# Fitting a nanobody to a cupin surface

The nanobody covers a patch of strands and loops on its target, a cupin domain-containing protein from Flavobacteriaceae. The strands offer leucine, valine, isoleucine and phenylalanine side chains among polar and charged ones, while the loops add prolines and hydrogen-bonding groups.

Target sequence: MNKNSITDIPIKGLNVTKIFTTDSTETLLISLEKGETFPTHTSPKTTLLVVLEGKIDFHIENKIVTLAKHQCYSFEKNIEHYVTAHKNSRFLIIR

Starting nanobody: QVQLVESGGGLVQAGGSLRLSCAASRSVYIIFFMGWYRQAPGKQRELVADINRIGITNYADSVKGRFTIARDNAKNTAYLQMNSLKPEDTAVYYCNALALDYSLEDLWGQGTQVTVSS

Folding the sequences together gives this model.
């Protein structure tokens, strides 16, 4: 994805878009519609999550971390987590 | 673990066509992206085309207007129609998918050779 705006990707259901990839890193855009769930999974790498818009609950290790626009949260590889959306949300996964 | 199986490669004369297929060999919960990369001898692997779950496509400039990517979400299968093939399209073509099957990760096929003779 070169010059396209992140907002060109609609917030509909759950969608993951690969917006930047190198040999060593990747940046994913997650679009999560209000009331939808990004099901339980892990990341293969230590990961930084950055909320661009909306509000999500990040569920990890029996706790809930609520994240709104411009808030960041990092987590270790291979730890189960899932995400729920309070409203239409976009966030980055950088790893 | 999910595996990707490519088919449809081969030898073709310049100006010809080939259609590549890539299918996931096992059930996955969600495949977000499917796409094709290629690698010619002595070159870096480069993106050819990809397509997300809702049909948004991306193409390398070198293949625009000649190649078309499509996917069938029900079959977890992607197709690359390659028309007007040129000798410079000769490469190993690798299927790639970004999938959720417990872990959110990139999957790669073993590659299929495409050879375009002049």
């Amino acid at each position: 994805m070169n010059k396209n705006s992140i907002t060109d990707i609609p917030i509909k259901g759950l969608n993951v878009t690969k917006i930047f990839t190198t040999d060593s890193t990747e940046t994913l855009l997650i679009s999560l519609e209000k009331g939808e769930t990004f099901p339980t999974h892990t990341s293969p790498k230590t990961t930084l999550l950055v909320v661009l818009e909306g509000k999500i609950d990040f569920h990890i290790e029996n706790k809930i971390v609520t994240l709104a626009k411009h808030q960041c949260y990092s987590f270790e590889k291979n730890i189960e987590h899932y995400v729920t959306a309070h409203k239409n949300s976009r966030f980055l996964i950088i790893r | 673990q999910v595996q990707l199986v490519e088919s449809g490669g081969g030898l073709v004369q310049a100006g010809g066509s080939l259609r590549l297929s890539c299918a996931a060999s096992r059930s996955v919960y969600i495949i977000f992206f499917m796409g094709w990369y290629r690698q010619a001898p002595g070159k870096q692997r480069e993106l050819v085309a990809d397509i997300n779950r809702i049909g948004i496509t991306n193409y390398a400039d070198s293949v625009k207007g000649r190649f078309t990517i499509a996917r069938d979400n029900a079959k977890n299968t992607a197709y690359l129609q390659m028309n007007s093939l040129k000798p410079e399209d000769t490469a190993v073509y690798y299927c790639n998918a970004l999938a959720l099957d417990y872990s959110l990760e990139d999957l790669w096929g073993q590659g299929t050779q495409v050879t375009v003779s002049s």

All structures and outcomes here come from computation, and none has been measured experimentally. Residues are numbered sequentially along each chain, not by an antibody scheme. Each variant is compared with the parent sequence, meaning the best design so far.

## Contacts across the three binding loops

Binder L104 hydrogen-bonds through its backbone to target T42 and R95, while binder D106 forms a salt bridge with target K18 near the like-charged E26. What do L104->F and D106->N do together?

Prediction: The pair is predicted to improve binding and joins the parent sequence. F104 keeps the backbone bonds and packs against target V16, L28, I30, F38 and H41. N106 hydrogen-bonds to target E26, and binder D50 now pairs with target K18. Added burial and reduced repulsion may both help.

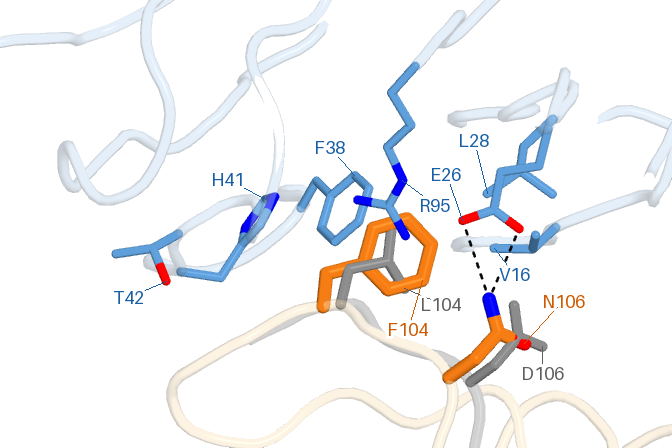
L104->F and D106->N, with old side chains gray, new ones orange and target residues, including E26, L28 and F38, blue. Throughout, dashed lines are the polar contacts of just the one model drawn; some don't hold up in repeat predictions, and the text doesn't count them.

Binder F32, in CDR1, rests against target L14 and V16. How does F32->I fare?

Prediction: It is predicted to destabilize the complex severely. No reliable pose emerges, so one can only infer that branched isoleucine substitutes poorly for a flat ring here.

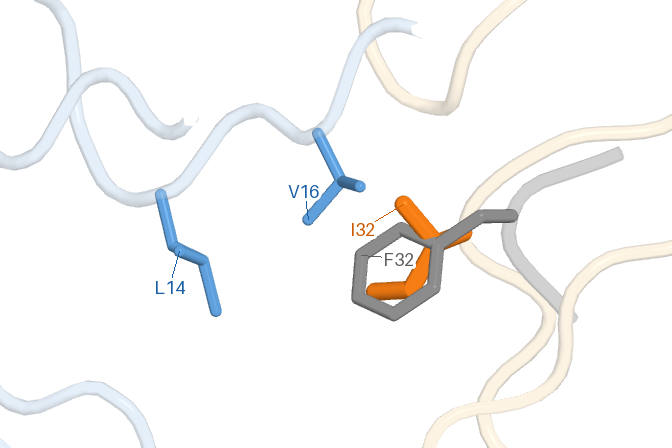
F32->I beside target L14 and V16.

Binder D50 pairs with target K18, and binder L100 lies against target F38, P39 and H41. What follows from D50->L with L100->F?

Prediction: The predicted effect is strongly negative, and the nanobody cannot be placed with confidence. Lost charge, added bulk or both could be responsible.

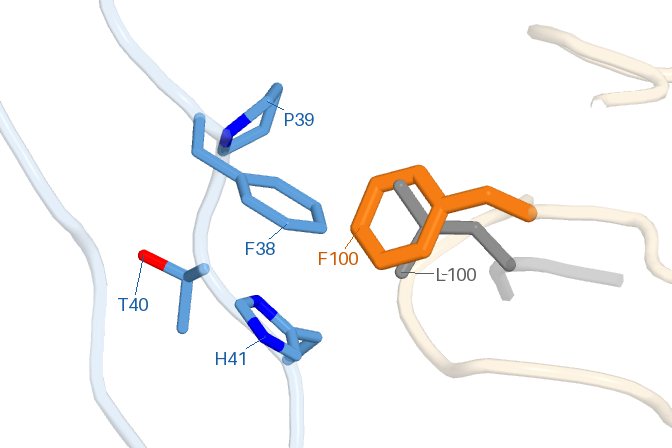
L100->F beside target F38, P39, T40 and H41.

Binder D101 only grazes target T40 and H41. What does D101->W change?

Prediction: Predicted binding stays about the same, and the parent sequence is kept. Tryptophan brushes the same residues just as lightly, suggesting that this side chain contributes little to the interface.

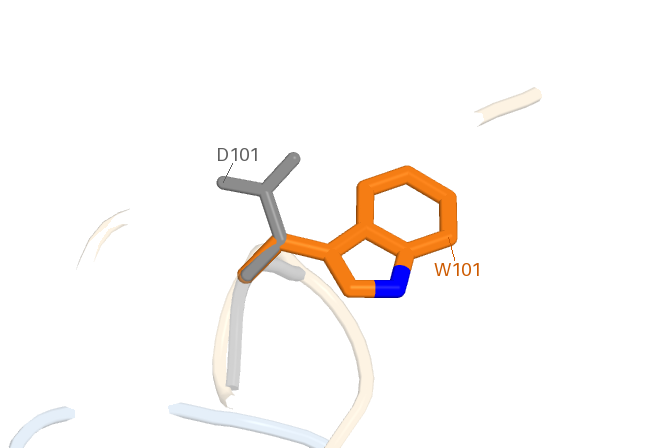
D101->W, with no target residue near enough to be drawn.

What happens when F32->W enlarges the binder ring that lies on target L14 and V16?

Prediction: The predicted effect is neutral, so F32 stays. Tryptophan keeps both contacts and adds target N15, while binder L100 loses target P39. Given the isoleucine result, aromatic shape seems to matter more than exact size.

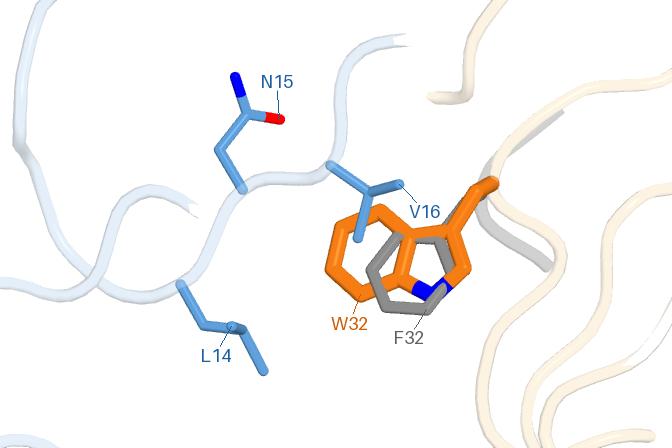
F32->W with target L14, N15 and V16.

Binder F32 covers target L14 and V16, and binder D50 complements the charge of target K18. How does the complex respond to F32->R with D50->N?

Prediction: These substitutions are predicted to diminish binding greatly, leaving no dependable pose. Placing a charge on nonpolar residues and removing a salt bridge are both plausible costs, which this variant cannot separate.

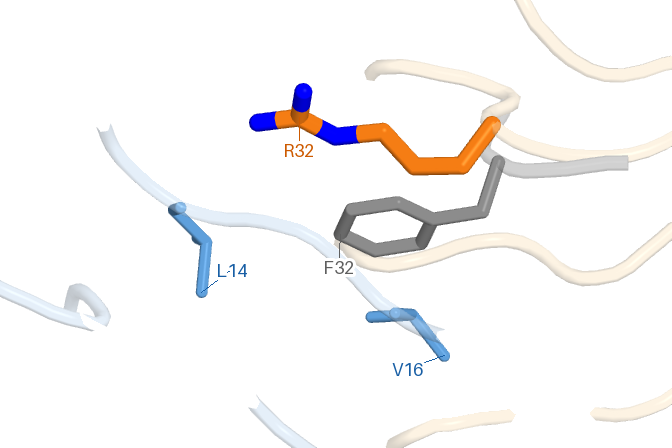
F32->R, laid onto the earlier design's pose, near target L14 and V16.

## CDR3 and the positions around it

Binder F104 sits among target V16, L28, I30, F38 and H41. What is the effect of F104->S?

Prediction: Serine is predicted to impair binding severely. It retains the backbone bonds and adds side-chain hydrogen bonds to target T42 and R95, but the ring's packing is gone. The polar contacts apparently cannot repay that loss.

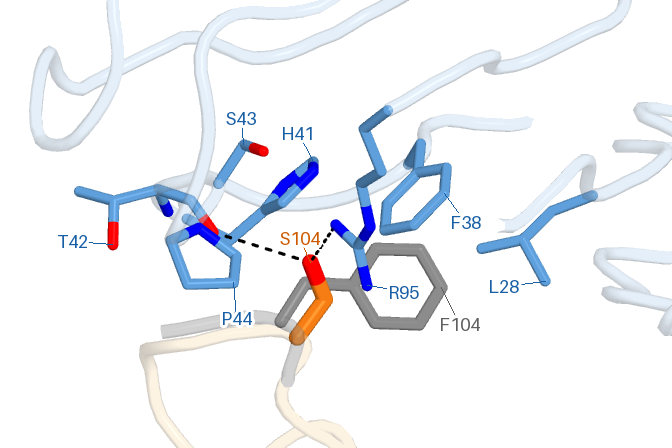
F104->S amid target L28, F38, H41, T42 and R95.

F104->L returns the binder's original residue to that same target cluster, with binder N106 still present. What results?

Prediction: The reversal is predicted to destabilize the complex greatly. Leucine keeps the backbone bonds without the packing, and the bridge from binder D50 to target K18 disappears. Because only position 104 changes, this supports a role for phenylalanine in the earlier paired gain.

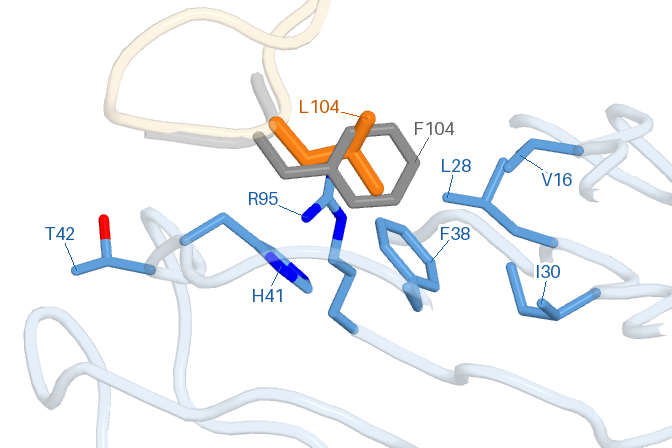
F104->L facing target V16, L28, I30, F38 and H41.

Binder L98 leans on target L28. How does L98->M compare?

Prediction: The predicted effect is large and negative. Methionine still reaches target L28, while binder Y29 loses target P39, binder D50 loses target K18, and other contacts form. These mixed shifts do not clearly explain the size of the drop.

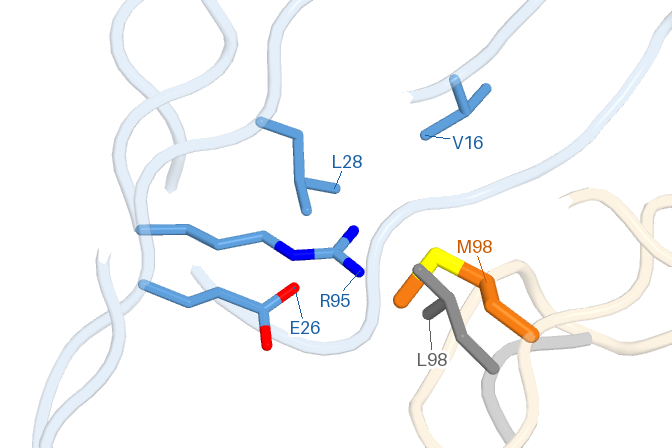
L98->M near target V16, E26, L28 and R95.

Over in CDR2, binder R53 makes only glancing contact with target L14. What does R53->W do?

Prediction: Binding is predicted to be essentially unchanged, and the substitution is not carried forward. Tryptophan finds no lasting contact, so the exchange probably neither removes nor adds much.

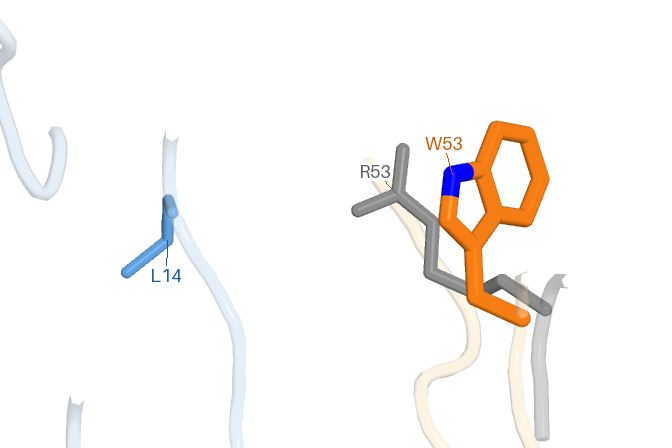
R53->W near target L14.

Binder D101 skims target T40 and H41, whereas binder F104 nestles in the cluster around target L28 and F38. What comes of D101->G with F104->L?

Prediction: The combination is predicted to diminish binding sharply. Glycine remains peripheral, and leucine again lacks the ring's packing. F104->L alone has a similarly large effect, so glycine need not be at fault.

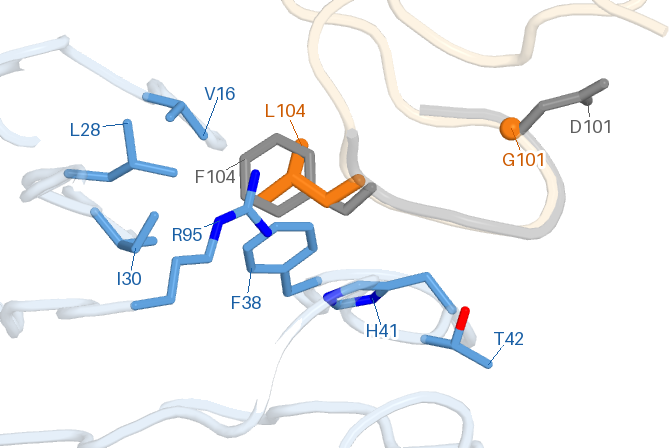
F104->L and D101->G, with target residues including L28, F38 and H41.

How does F104->I affect the binder's fit where phenylalanine meets target V16, L28, I30, F38 and H41?

Prediction: Isoleucine is predicted to impair binding greatly. It touches target L28, F38 and H41 but misses V16 and I30, and the backbone bond to target T42 is lost. Hydrophobicity alone seems insufficient without the ring's reach and shape.

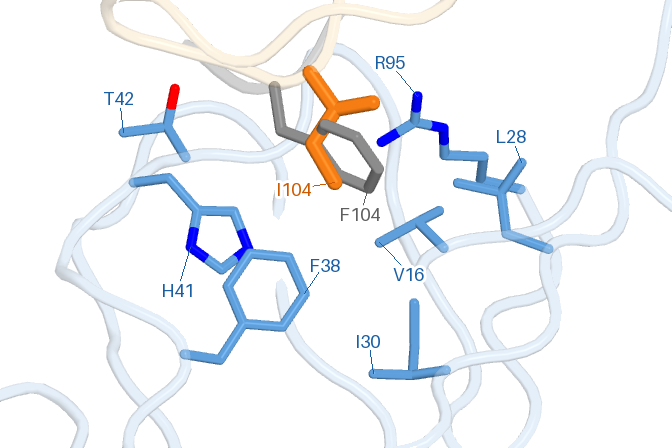
F104->I among target V16, L28, I30, F38, H41 and T42.

Binder F32 contacts target L14 and V16. Binder Y102 packs against target T42 and E80, hydrogen-bonding backbone to backbone with T42 and also bonding to E80. What do F32->Y and Y102->F produce?

Prediction: Together they have a strongly negative predicted effect. Y32 preserves its packing, but F102 loses the hydrogen bonds and merely brushes target H41, T42 and E80. The missing hydroxyl at 102 is a likely cause, though neither substitution is tested alone.

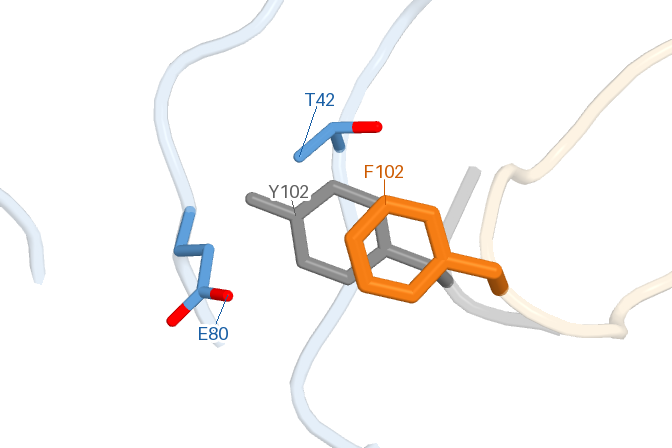
Y102->F beside target T42 and E80.

Binder L98 touches target L28, and binder L100 touches target F38, P39 and H41. How do L98->S and L100->P fare together?

Prediction: They are predicted to destabilize the complex severely, and no trustworthy arrangement is found. Serine removes nonpolar surface and proline restricts the backbone, so either might disturb CDR3.

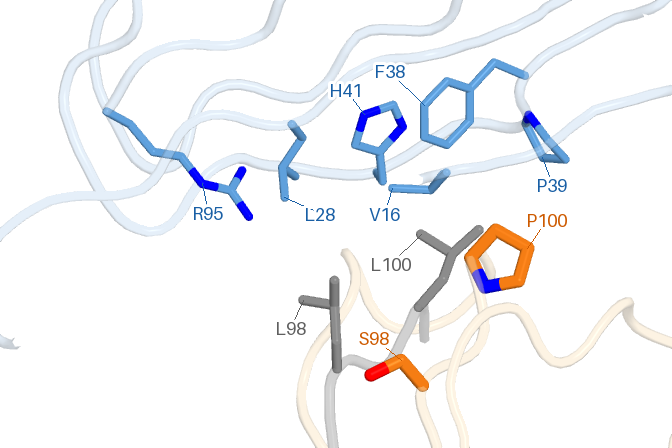
L98->S and L100->P near target L28, F38, P39 and H41.

What does L100->F do alone, where the binder's leucine meets target F38, P39 and H41?

Prediction: This substitution is predicted to diminish binding greatly, with no reliable pose. The ring may be too bulky for the space. It could by itself account for the earlier result with D50->L, whose own effect remains unknown.

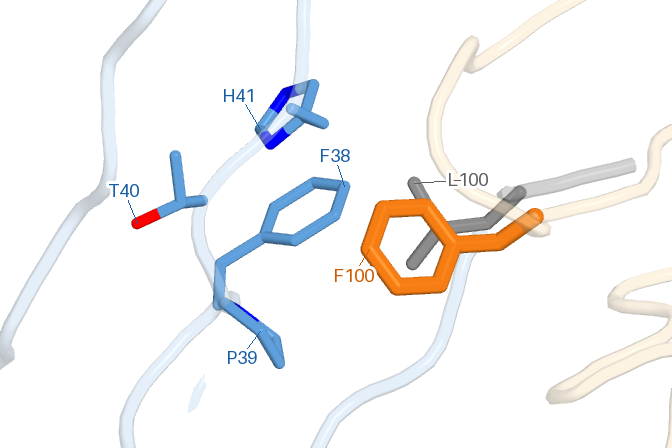
L100->F with target F38, P39, T40 and H41.

## CDR1 and CDR2 along the target strand

In the parent sequence, binder F33 lies against target V16 and K18. What is the outcome of F33->V?

Prediction: Valine is predicted to boost binding and is carried forward. It keeps the contact with target K18, although binder D50 loses its salt bridge. Binder N52 now hydrogen-bonds to target T17, and binder I54 meets target P10 and N15. The smaller side chain may let CDR2 settle closer.

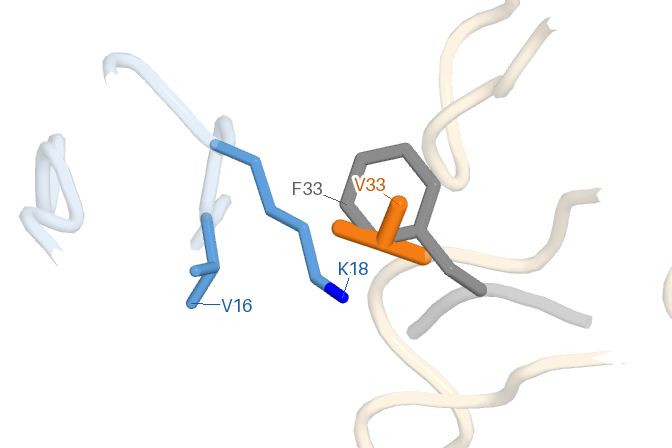
F33->V next to target V16 and K18.

Binder V33 now rests on target K18. What does V33->W bring?

Prediction: The predicted effect is negative, so valine stays. Tryptophan contacts target T17 and K18, but binder N52 loses target T17 and binder I54 loses target N15. This fits the idea that bulk at 33 holds CDR2 away.

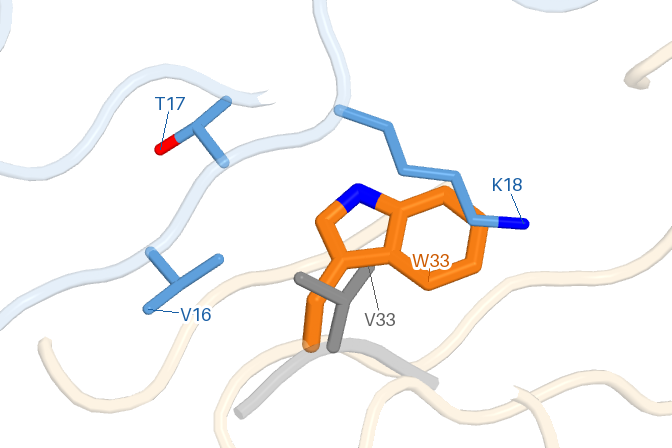
V33->W alongside target V16, T17 and K18.

Binder R53 now lightly brushes target L14 and N15. How does R53->N compare?

Prediction: Asparagine is predicted to stabilize the complex and enters the parent sequence. It hydrogen-bonds to the backbone of target L14 and V16 and packs against target N15. Its short amide probably matches the strand's backbone groups in a way that arginine and tryptophan do not.

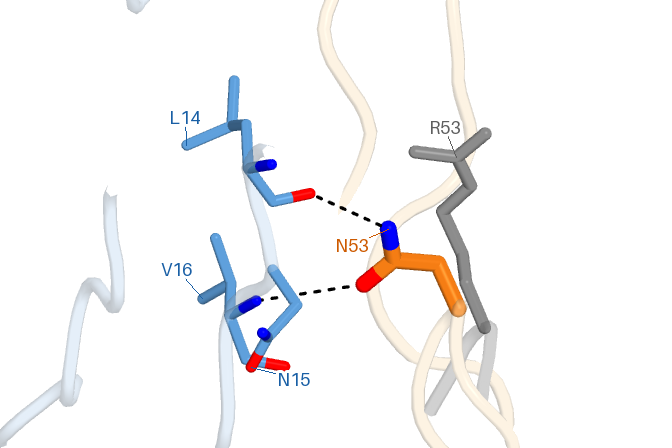
R53->N beside target L14, N15 and V16.

## The whole interface

The best design carries F33->V, R53->N, L104->F and D106->N, which together are predicted to improve binding greatly over the start. Its interface is modelled with confidence.

Final nanobody: QVQLVESGGGLVQAGGSLRLSCAASRSVYIIFVMGWYRQAPGKQRELVADINNIGITNYADSVKGRFTIARDNAKNTAYLQMNSLKPEDTAVYYCNALALDYSFENLWGQGTQVTVSS

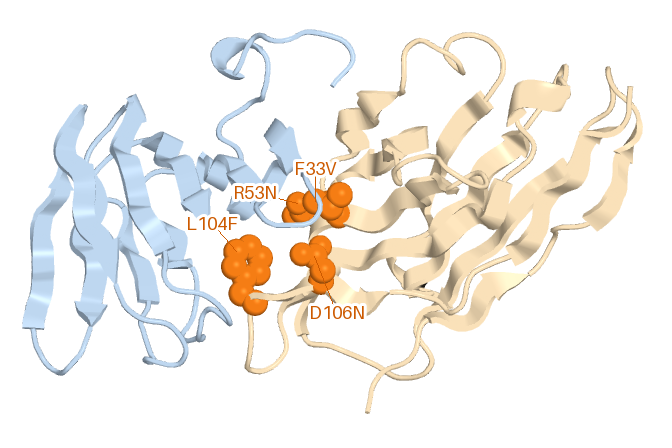
The final complex, with the target pale blue, the binder pale orange and side chains that differ from the start as orange spheres.

The predictions favor a binder anchored by phenylalanine at 104, in the cluster formed by target V16, L28, I30, F38 and H41. Nearby, they favor leucines at binder positions 98 and 100, and probably tyrosine at 102 to reach target E80. Binder N106 appears to suit target K18 and E26, though its separate contribution is unresolved.

Along the target strand from L14 to K18, the preferred binder has phenylalanine or tryptophan at 32, a small valine at 33 and a backbone-bonding asparagine at 53, while position 101 seems to matter little. The predictions argue against serine or aliphatic residues at 104, methionine at 98, phenylalanine at 100, isoleucine at 32 and bulky rings at 33.